Scientist: The target is an anti-sigma factor antagonist from Thermoleophilia: MRRLRRRRGSLGSVTILEFETREQADRACVALRGELDLSTAEKVERELHRIEKTGTKLVVLDLSALTFLDSTGLRLIVGADQRARRSDRRLAVVRGPATIQRVFTITKLDERLEMVDSAGQV

The starting minibinder is: MLKEFKKILKLLVEAQLYKEKDKEKFRKTAKEALEGIKELKKYSDDEESRQMARNAIRDLKYLIIYYKKKHGGDFEDSEALKKILKALEKLEED

Computed backbone of the complex, before any changes:
Amino acid sequence: MRRLRRRRGSLGSVTILEFETREQADRACVALRGELDLSTAEKVERELHRIEKTGTKLVVLDLSALTFLDSTGLRLIVGADQRARRSDRRLAVVRGPATIQRVFTITKLDERLEMVDSAGQV
Amino acid sequence: MLKEFKKILKLLVEAQLYKEKDKEKFRKTAKEALEGIKELKKYSDDEESRQMARNAIRDLKYLIIYYKKKHGGDFEDSEALKKILKALEKLEED
């Protein structure tokens, strides 16, 4: 049984983030919806660590429904990428809307991260 | 201006690293980010720049609140961070 859960951050967040994880043989796709900030990042970070412990070779982080991303979200994504590289695993990031992508282009993280237009491309 | 926002965002990412344990570097970096935000807001002349400033204020406020909750009663850093937080709140009102 697959459950979609809404979690508020530990800081009494006024923001909402939902995620859905789809796991297959050697890949997992985590699709985010809403705002990724300090108040919501903890639950996403826990889910990524859980997936990493399963030995999954490919993690797809889908930002296409994300509406806000800040330095906390960037740290989370960079951290996931670094862990994948150290463990000889792959992280692919599905591009978010233009306002989200601007954060990646400004920081040049789009040149470091494997960014794709859809989960099907990997 | 995108240049100014890039500098602010880099400082916020650095503050993310320091918020866990390096109080001197966190405080210094948070102050620099505040000054950058003031500059960005001073020269904001379109909606995108104003939104970038609002986003940066929100980001820095969360980091300071997190830092104060995690590290508690460090008196010297607490006073400096209170001033930064108060300045950010004032910038939101404008």
């Amino acid at each position: 049984m697959r459950r979609l859960r809404r979690r508020r951050g530990s800081l009494g967040s006024v923001t909402i983030l939902e995620f859905e994880t789809r796991e297959q043989a050697d890949r997992a796709c985590v699709a985010l919806r809403g705002e990724l900030d300090l108040s919501t990042a903890e639950k996403v970070e826990r889910e990524l660590h859980r997936i990493e412990k399963t030995g999954t070779k490919l993690v797809v982080l889908d930002l296409s429904a994300l509406t806000f991303l800040d330095s906390t979200g960037l740290r989370l994504i960079v951290g996931a990428d670094q862990r994948a590289r150290r463990s000889d695993r792959r992280l692919a990031v599905v591009r978010g809307p233009a306002t989200i992508q601007r954060v990646f282009t400004i920081t040049k993280l789009d040149e470091r991260l494997e960014m794709v237009d859809s989960a099907g491309q990997v | 201006m995108l240049k100014e926002f890039k500098k602010i965002l880099k400082l916020l990412v650095e503050a993310q690293l320091y918020k866990e344990k390096d109080k001197e570097k966190f405080r210094k970096t948070a102050k620099e980010a505040l000054e950058g935000i003031k500059e960005l807001k001073k020269y904001s002349d379109d909606e995108e720049s104003r939104q970038m400033a609002r986003n940066a204020i929100r980001d820095l406020k969360y980091l300071i609140i997190y830092y104060k909750k995690k590290h508690g009663g460090d008196f010297e850093d607490s006073e400096a961070l209170k001033k930064i937080l108060k300045a950010l709140e004032k910038l939101e009102e404008d």

Where do they meet?

Colleague: Binder helices 1 and 3 cover the target's helical S71, T72, L74, R75, R102, I106 and T107, and its loop residues E35, D37, L38, F68 and D70. Every structure and outcome here is computed, with no measurement behind it. Each round mutates the template, the best binder so far.

Scientist: Does E to K at position 48 gain affinity?

Colleague: No, predicted affinity falls sharply. E48 forms a salt bridge with target R102. Lysine probably repels that arginine, and no reliable pose emerges.

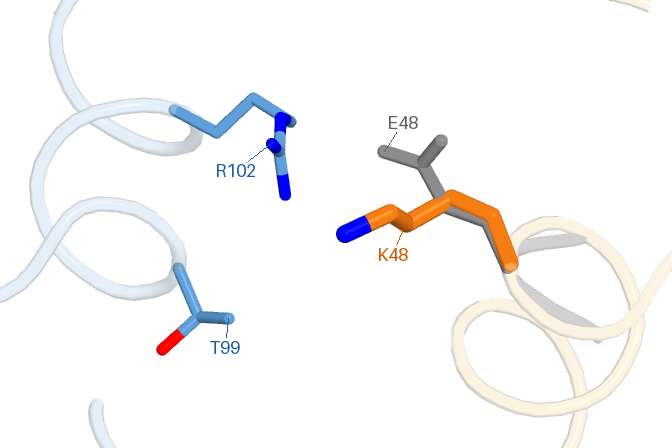
E48K overlaid on the earlier pose near T99 and R102, with the old side chain gray, the new orange and target residues blue. Only one of the repeated predictions is pictured each time, with dashes for its possible hydrogen bonds; some don't hold up in repeat predictions, and the text doesn't count them.

Scientist: Does L to F at position 63 make a better or worse binder?

Colleague: A much worse one, as predicted. L63 only grazes target L38 and S71. Phenylalanine leaves the pose uncertain, perhaps because its ring is too bulky there.

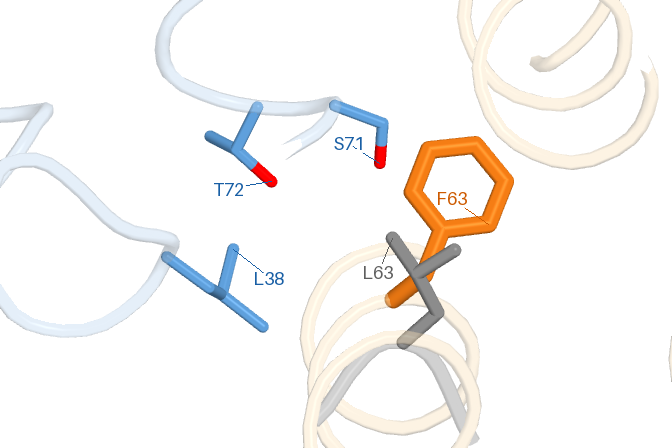
L63F with target L38, S71 and T72.

Scientist: Does L to N at position 12 beat the template?

Colleague: No, it is predicted to be far poorer. L12 hardly reaches target S71, yet asparagine yields no dependable pose. Leucine may support the binder's own helix.

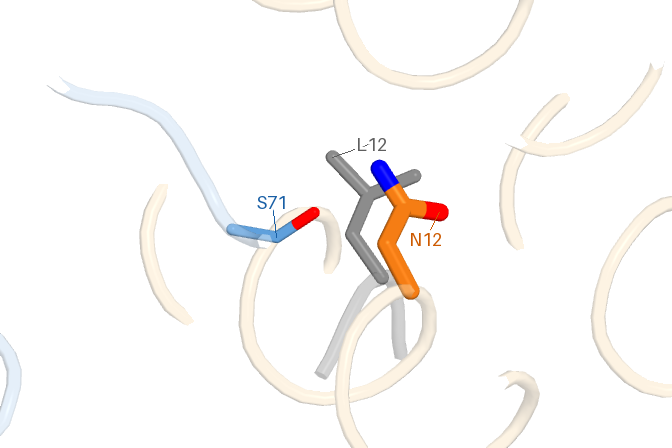
L12N overlaid on the earlier pose near target S71.

Scientist: Tell me whether E to N at position 48 affects binding.

Colleague: It seems to: predicted binding weakens greatly, with no settled pose. Neutral asparagine cannot form the salt bridge to target R102, so merely avoiding repulsion appears insufficient.

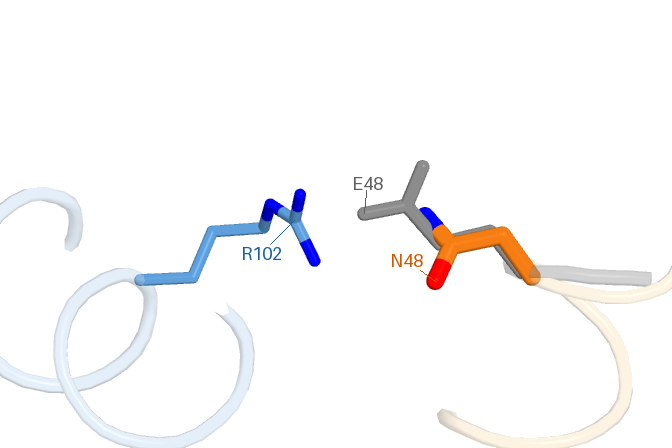
E48N overlaid on the earlier pose near target R102.

Scientist: With Q to S at position 16, is the complex more or less stable?

Colleague: Less stable, in the prediction. Q16 hydrogen-bonds to target S71 and T72, while serine, probably too short, just brushes T72 and R75. Binder K6 also leaves target I106.

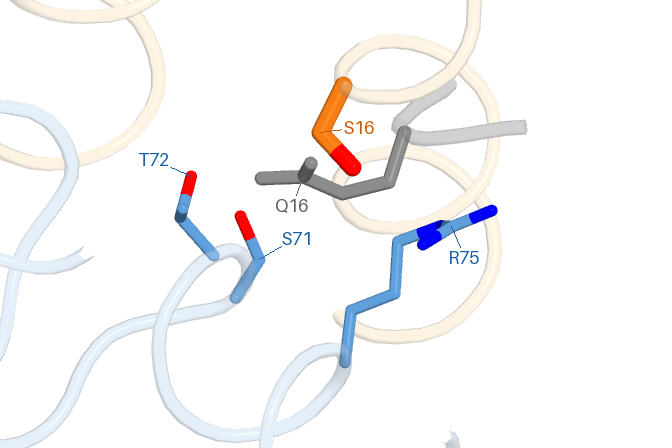
Q16S with target S71, T72 and R75.

Scientist: Describe how the variant with L to K at position 63 binds.

Colleague: Far more tightly, by prediction, and it becomes the template. Where leucine scarcely made contact, lysine hydrogen-bonds to target S71 and T72, its flexible chain apparently delivering a donor to their hydroxyls. Binder L9 and V13 settle against S71, while Q16 lets go of it and L9 leaves target T107.

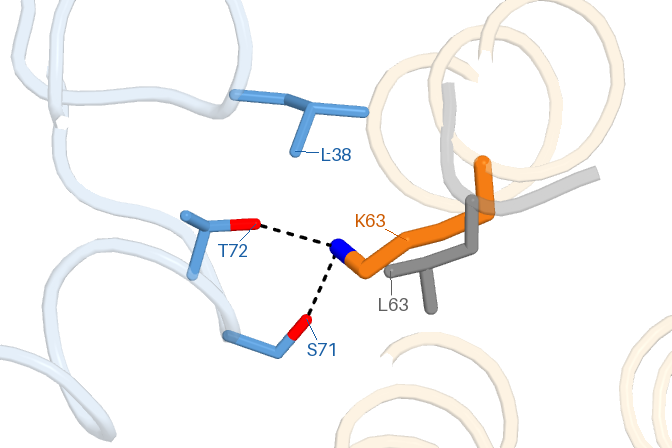
L63K with target L38, S71 and T72.

Scientist: Does L to F at position 9 improve affinity?

Colleague: No, predicted affinity drops. Phenylalanine keeps leucine's contact with target S71 and adds L74 and T107, but binder V13 loses S71. The ring may crowd its neighbors.

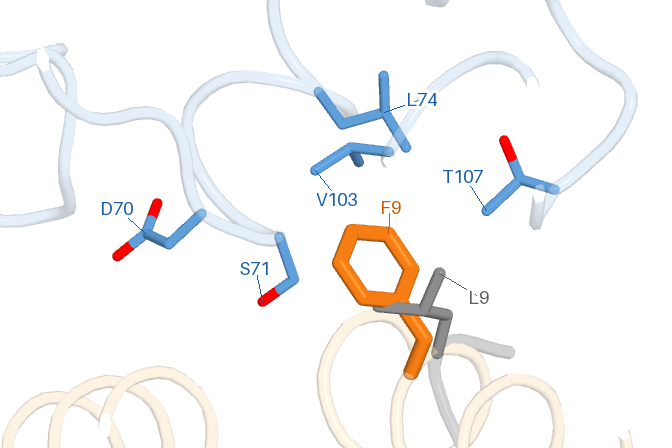
L9F with target D70, S71, L74, V103 and T107.

Scientist: Are D to K at position 59 and K to R at position 63 together better or worse?

Colleague: Much worse, in a different predicted pose. D59 hydrogen-bonds to target S71, backbone included, whereas K59 pairs with target E35 and D37 and lies against F68. R63 loses the bonds to target S71 and T72 and only skims D70. Neither mutation can be blamed alone.

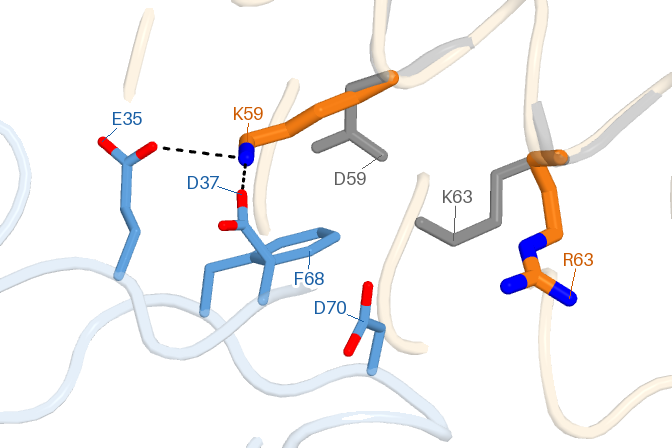
D59K and K63R near target E35, D37, F68 and D70, with the old binder overlaid on the new pose.

Scientist: Is the version with L to D at position 17 a better binder?

Colleague: Yes, it is predicted to be better, and is the new template. Leucine rests against target R75; aspartate forms a salt bridge with it, which likely suits that charged side chain better.

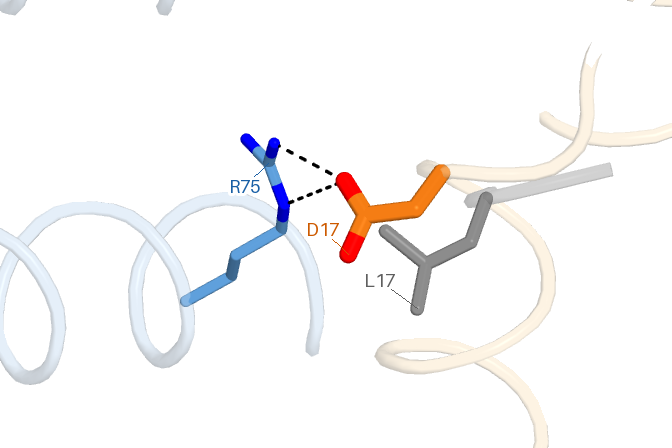
L17D with target R75.

Scientist: Does L to E at position 2 affect binding?

Colleague: It doesn't appear to, in the prediction. Leucine lies against target R102 and I106; glutamate keeps I106 and forms a salt bridge with R102. The cost of shedding water may offset that gain. L2 stays.

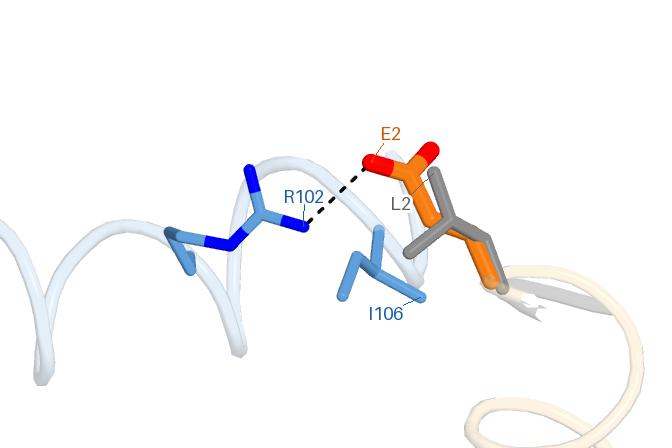
L2E with target R102 and I106.

Scientist: Would L to I at position 9 change the complex's stability?

Colleague: It is predicted to be about equally stable, so L9 stays. Isoleucine keeps target S71 and adds T107, while binder K6 nears the like-charged target K108. A similarly sized aliphatic residue seems tolerated.

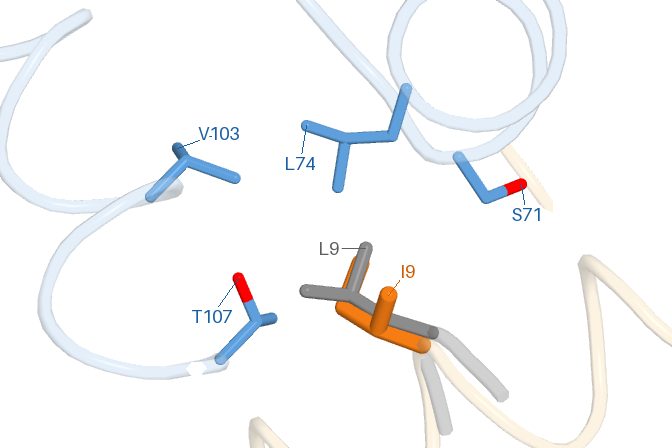
L9I with target S71, L74, V103 and T107.

Scientist: How does the variant with D to A at position 17 bind?

Colleague: Far more weakly, by prediction. Alanine gives up the salt bridge to target R75 and makes no lasting contact, and binder V13 loses R75 too. That suggests the aspartate contributes more than leucine's removal.

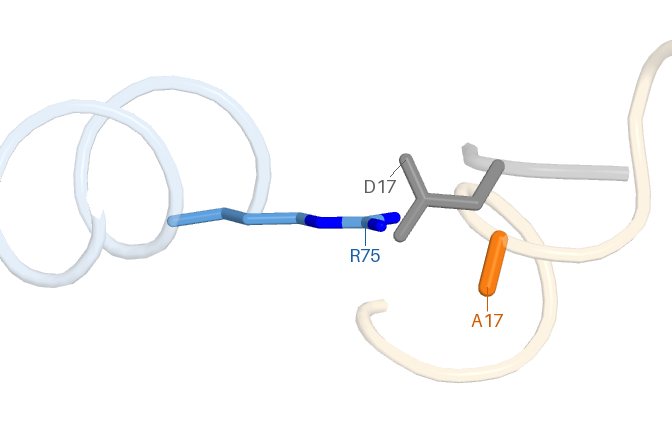
D17A with target R75.

Scientist: Does D to N at position 59 raise affinity?

Colleague: No, predicted affinity falls steeply, without a trustworthy pose. D59 sits near the like-charged target D70, but neutralizing it brings no relief. Its carboxylate may be needed to accept hydrogen bonds from target S71.

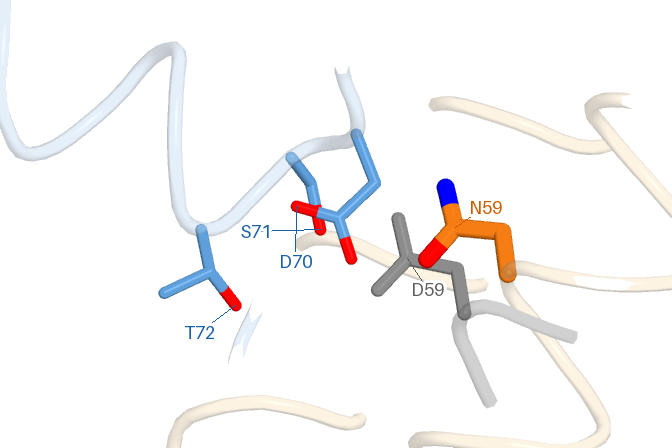
D59N with target D70, S71 and T72.

Scientist: Do Y to Q at position 62 and I to V at position 64 make a better or worse binder?

Colleague: A better one, as predicted, and both enter the template. Glutamine keeps tyrosine's packing against target D37 and L38, adding hydrogen bonds to D37 and the L38 backbone. Neither residue at 64 makes steady target contact. The new bonds are a plausible cause, but the mutations aren't tested separately.

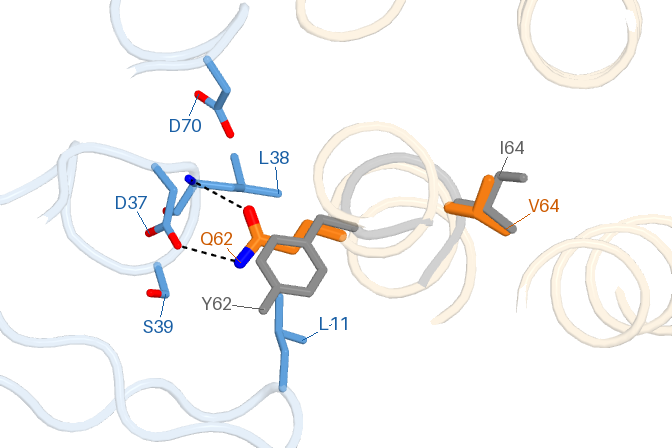
Y62Q and I64V with target L11, D37, L38, S39 and D70.

Scientist: Does L to E at position 2 beat this template?

Colleague: No, they're predicted to be on par. Both residues touch target I106, and glutamate's added salt bridge to target R102 again brings no clear benefit.

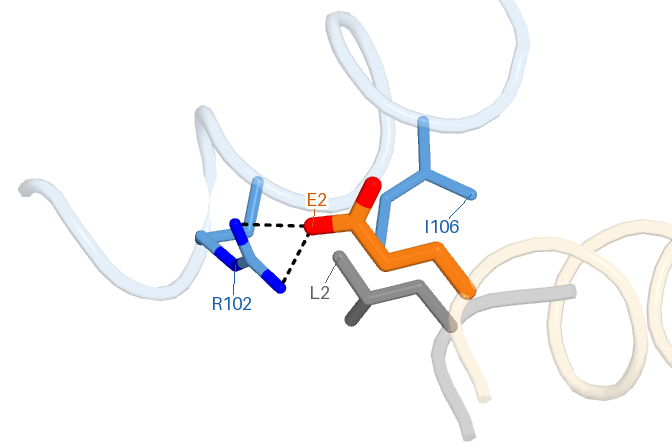
L2E with target R102 and I106.

Scientist: Tell me whether L to K at position 12 with D to E at position 59 affects binding.

Colleague: Predicted binding weakens greatly, and the pose is unresolved. Lysine replaces a leucine that grazes target S71, and the longer glutamate may misplace the carboxylate that bonds to S71. Either could be responsible.

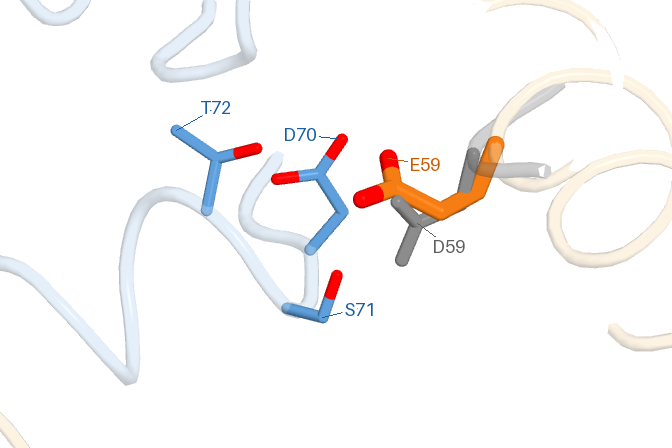
D59E overlaid on the earlier pose near target D70, S71 and T72.

Scientist: With V to S at position 13 and E to Y at position 48, is the complex more or less stable?

Colleague: Less stable, by prediction. Serine trades valine's packing on target S71 and R75 for a backbone hydrogen bond to R75. Tyrosine still touches target R102, without the salt bridge. Binder K6 loses target T107, and Q62 its bond to the target L38 backbone. Each mutation's share is unclear.

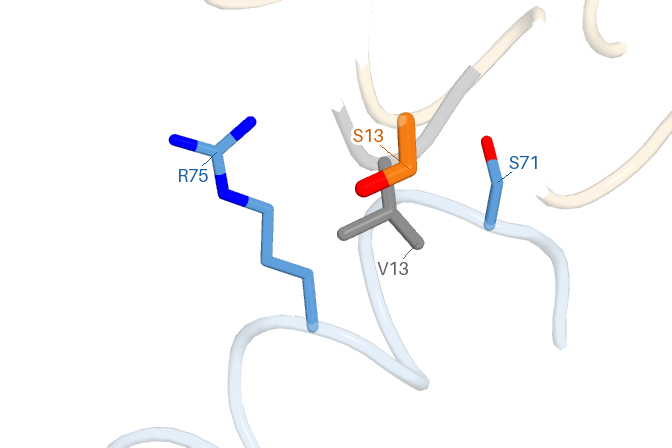
V13S with target S71 and R75.

Scientist: Describe how the variant with N to Y at position 55 binds.

Colleague: Much more weakly, in the prediction. Both residues lie against target F68, but binder K6, Q16 and Q62 lose their hold on target T107, R75 and the L38 backbone, respectively. The larger ring may nudge the binder out of place.

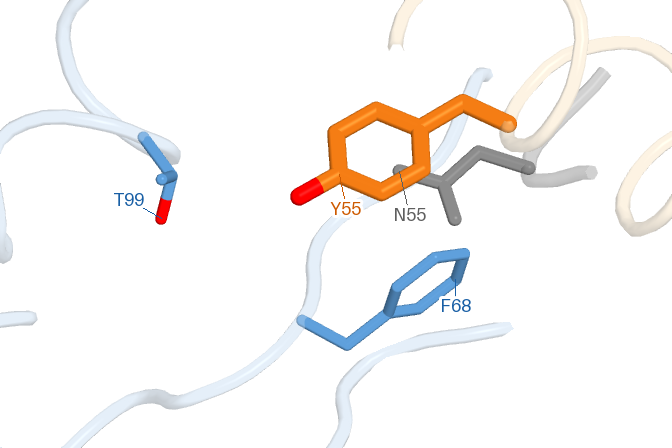
N55Y with target F68 and T99.

Scientist: Is L to E at position 12 a gain in affinity?

Colleague: No, predicted affinity drops sharply. Unlike leucine, glutamate hydrogen-bonds to target T72 and forms a salt bridge with R75, and binder M52 gains target I106. But binder K6 loses target T107, and Q62 its backbone bond to target L38. These contacts don't readily explain so large a drop; leucine may matter structurally.

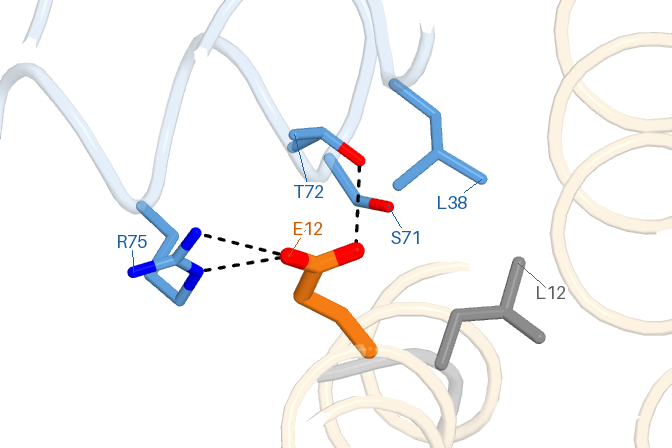
L12E near target L38, S71, T72 and R75, with the old binder overlaid on the new pose.

Scientist: Which design is best overall?

Colleague: The one carrying D17, Q62, K63 and V64, predicted to bind far better than the start, with a confidently modelled interface: MLKEFKKILKLLVEAQDYKEKDKEKFRKTAKEALEGIKELKKYSDDEESRQMARNAIRDLKQKVIYYKKKHGGDFEDSEALKKILKALEKLEED

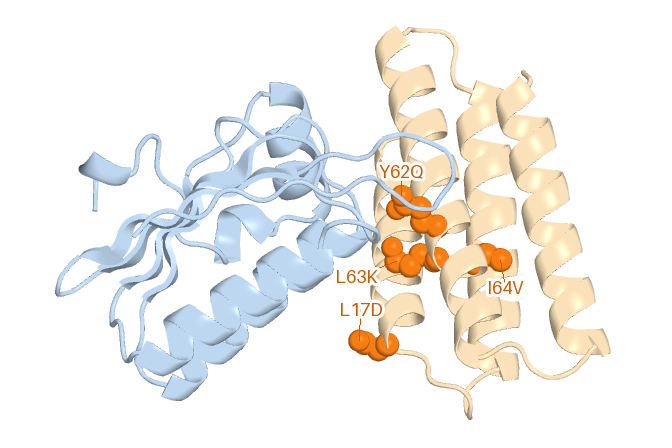
The final complex, target pale blue and binder pale orange, with changed side chains as orange spheres.

Scientist: What does this target want from a binder?

Colleague: The predictions favor hydrogen-bonding side chains at target S71 and T72, supplied by binder Q16, D59 and K63. They favor acids facing the target's arginines: D17 for R75 and E48 for R102. Along the target's loops, binder R58 pairs with E35 and D37, N55 meets F68, and Q62, favored together with V64, bonds to D37 and L38. On helix 1, L2 and F5 cover target I106, while aliphatic residues at 9 and 13 sit against target S71.

They disfavor aromatic rings at binder positions 9, 55 and 63, polar replacements for L12, shortening Q16 to serine, and removing the negative charge at 17, 48 or 59. Extra contacts alone do not ensure better predicted binding, especially when established ones are lost.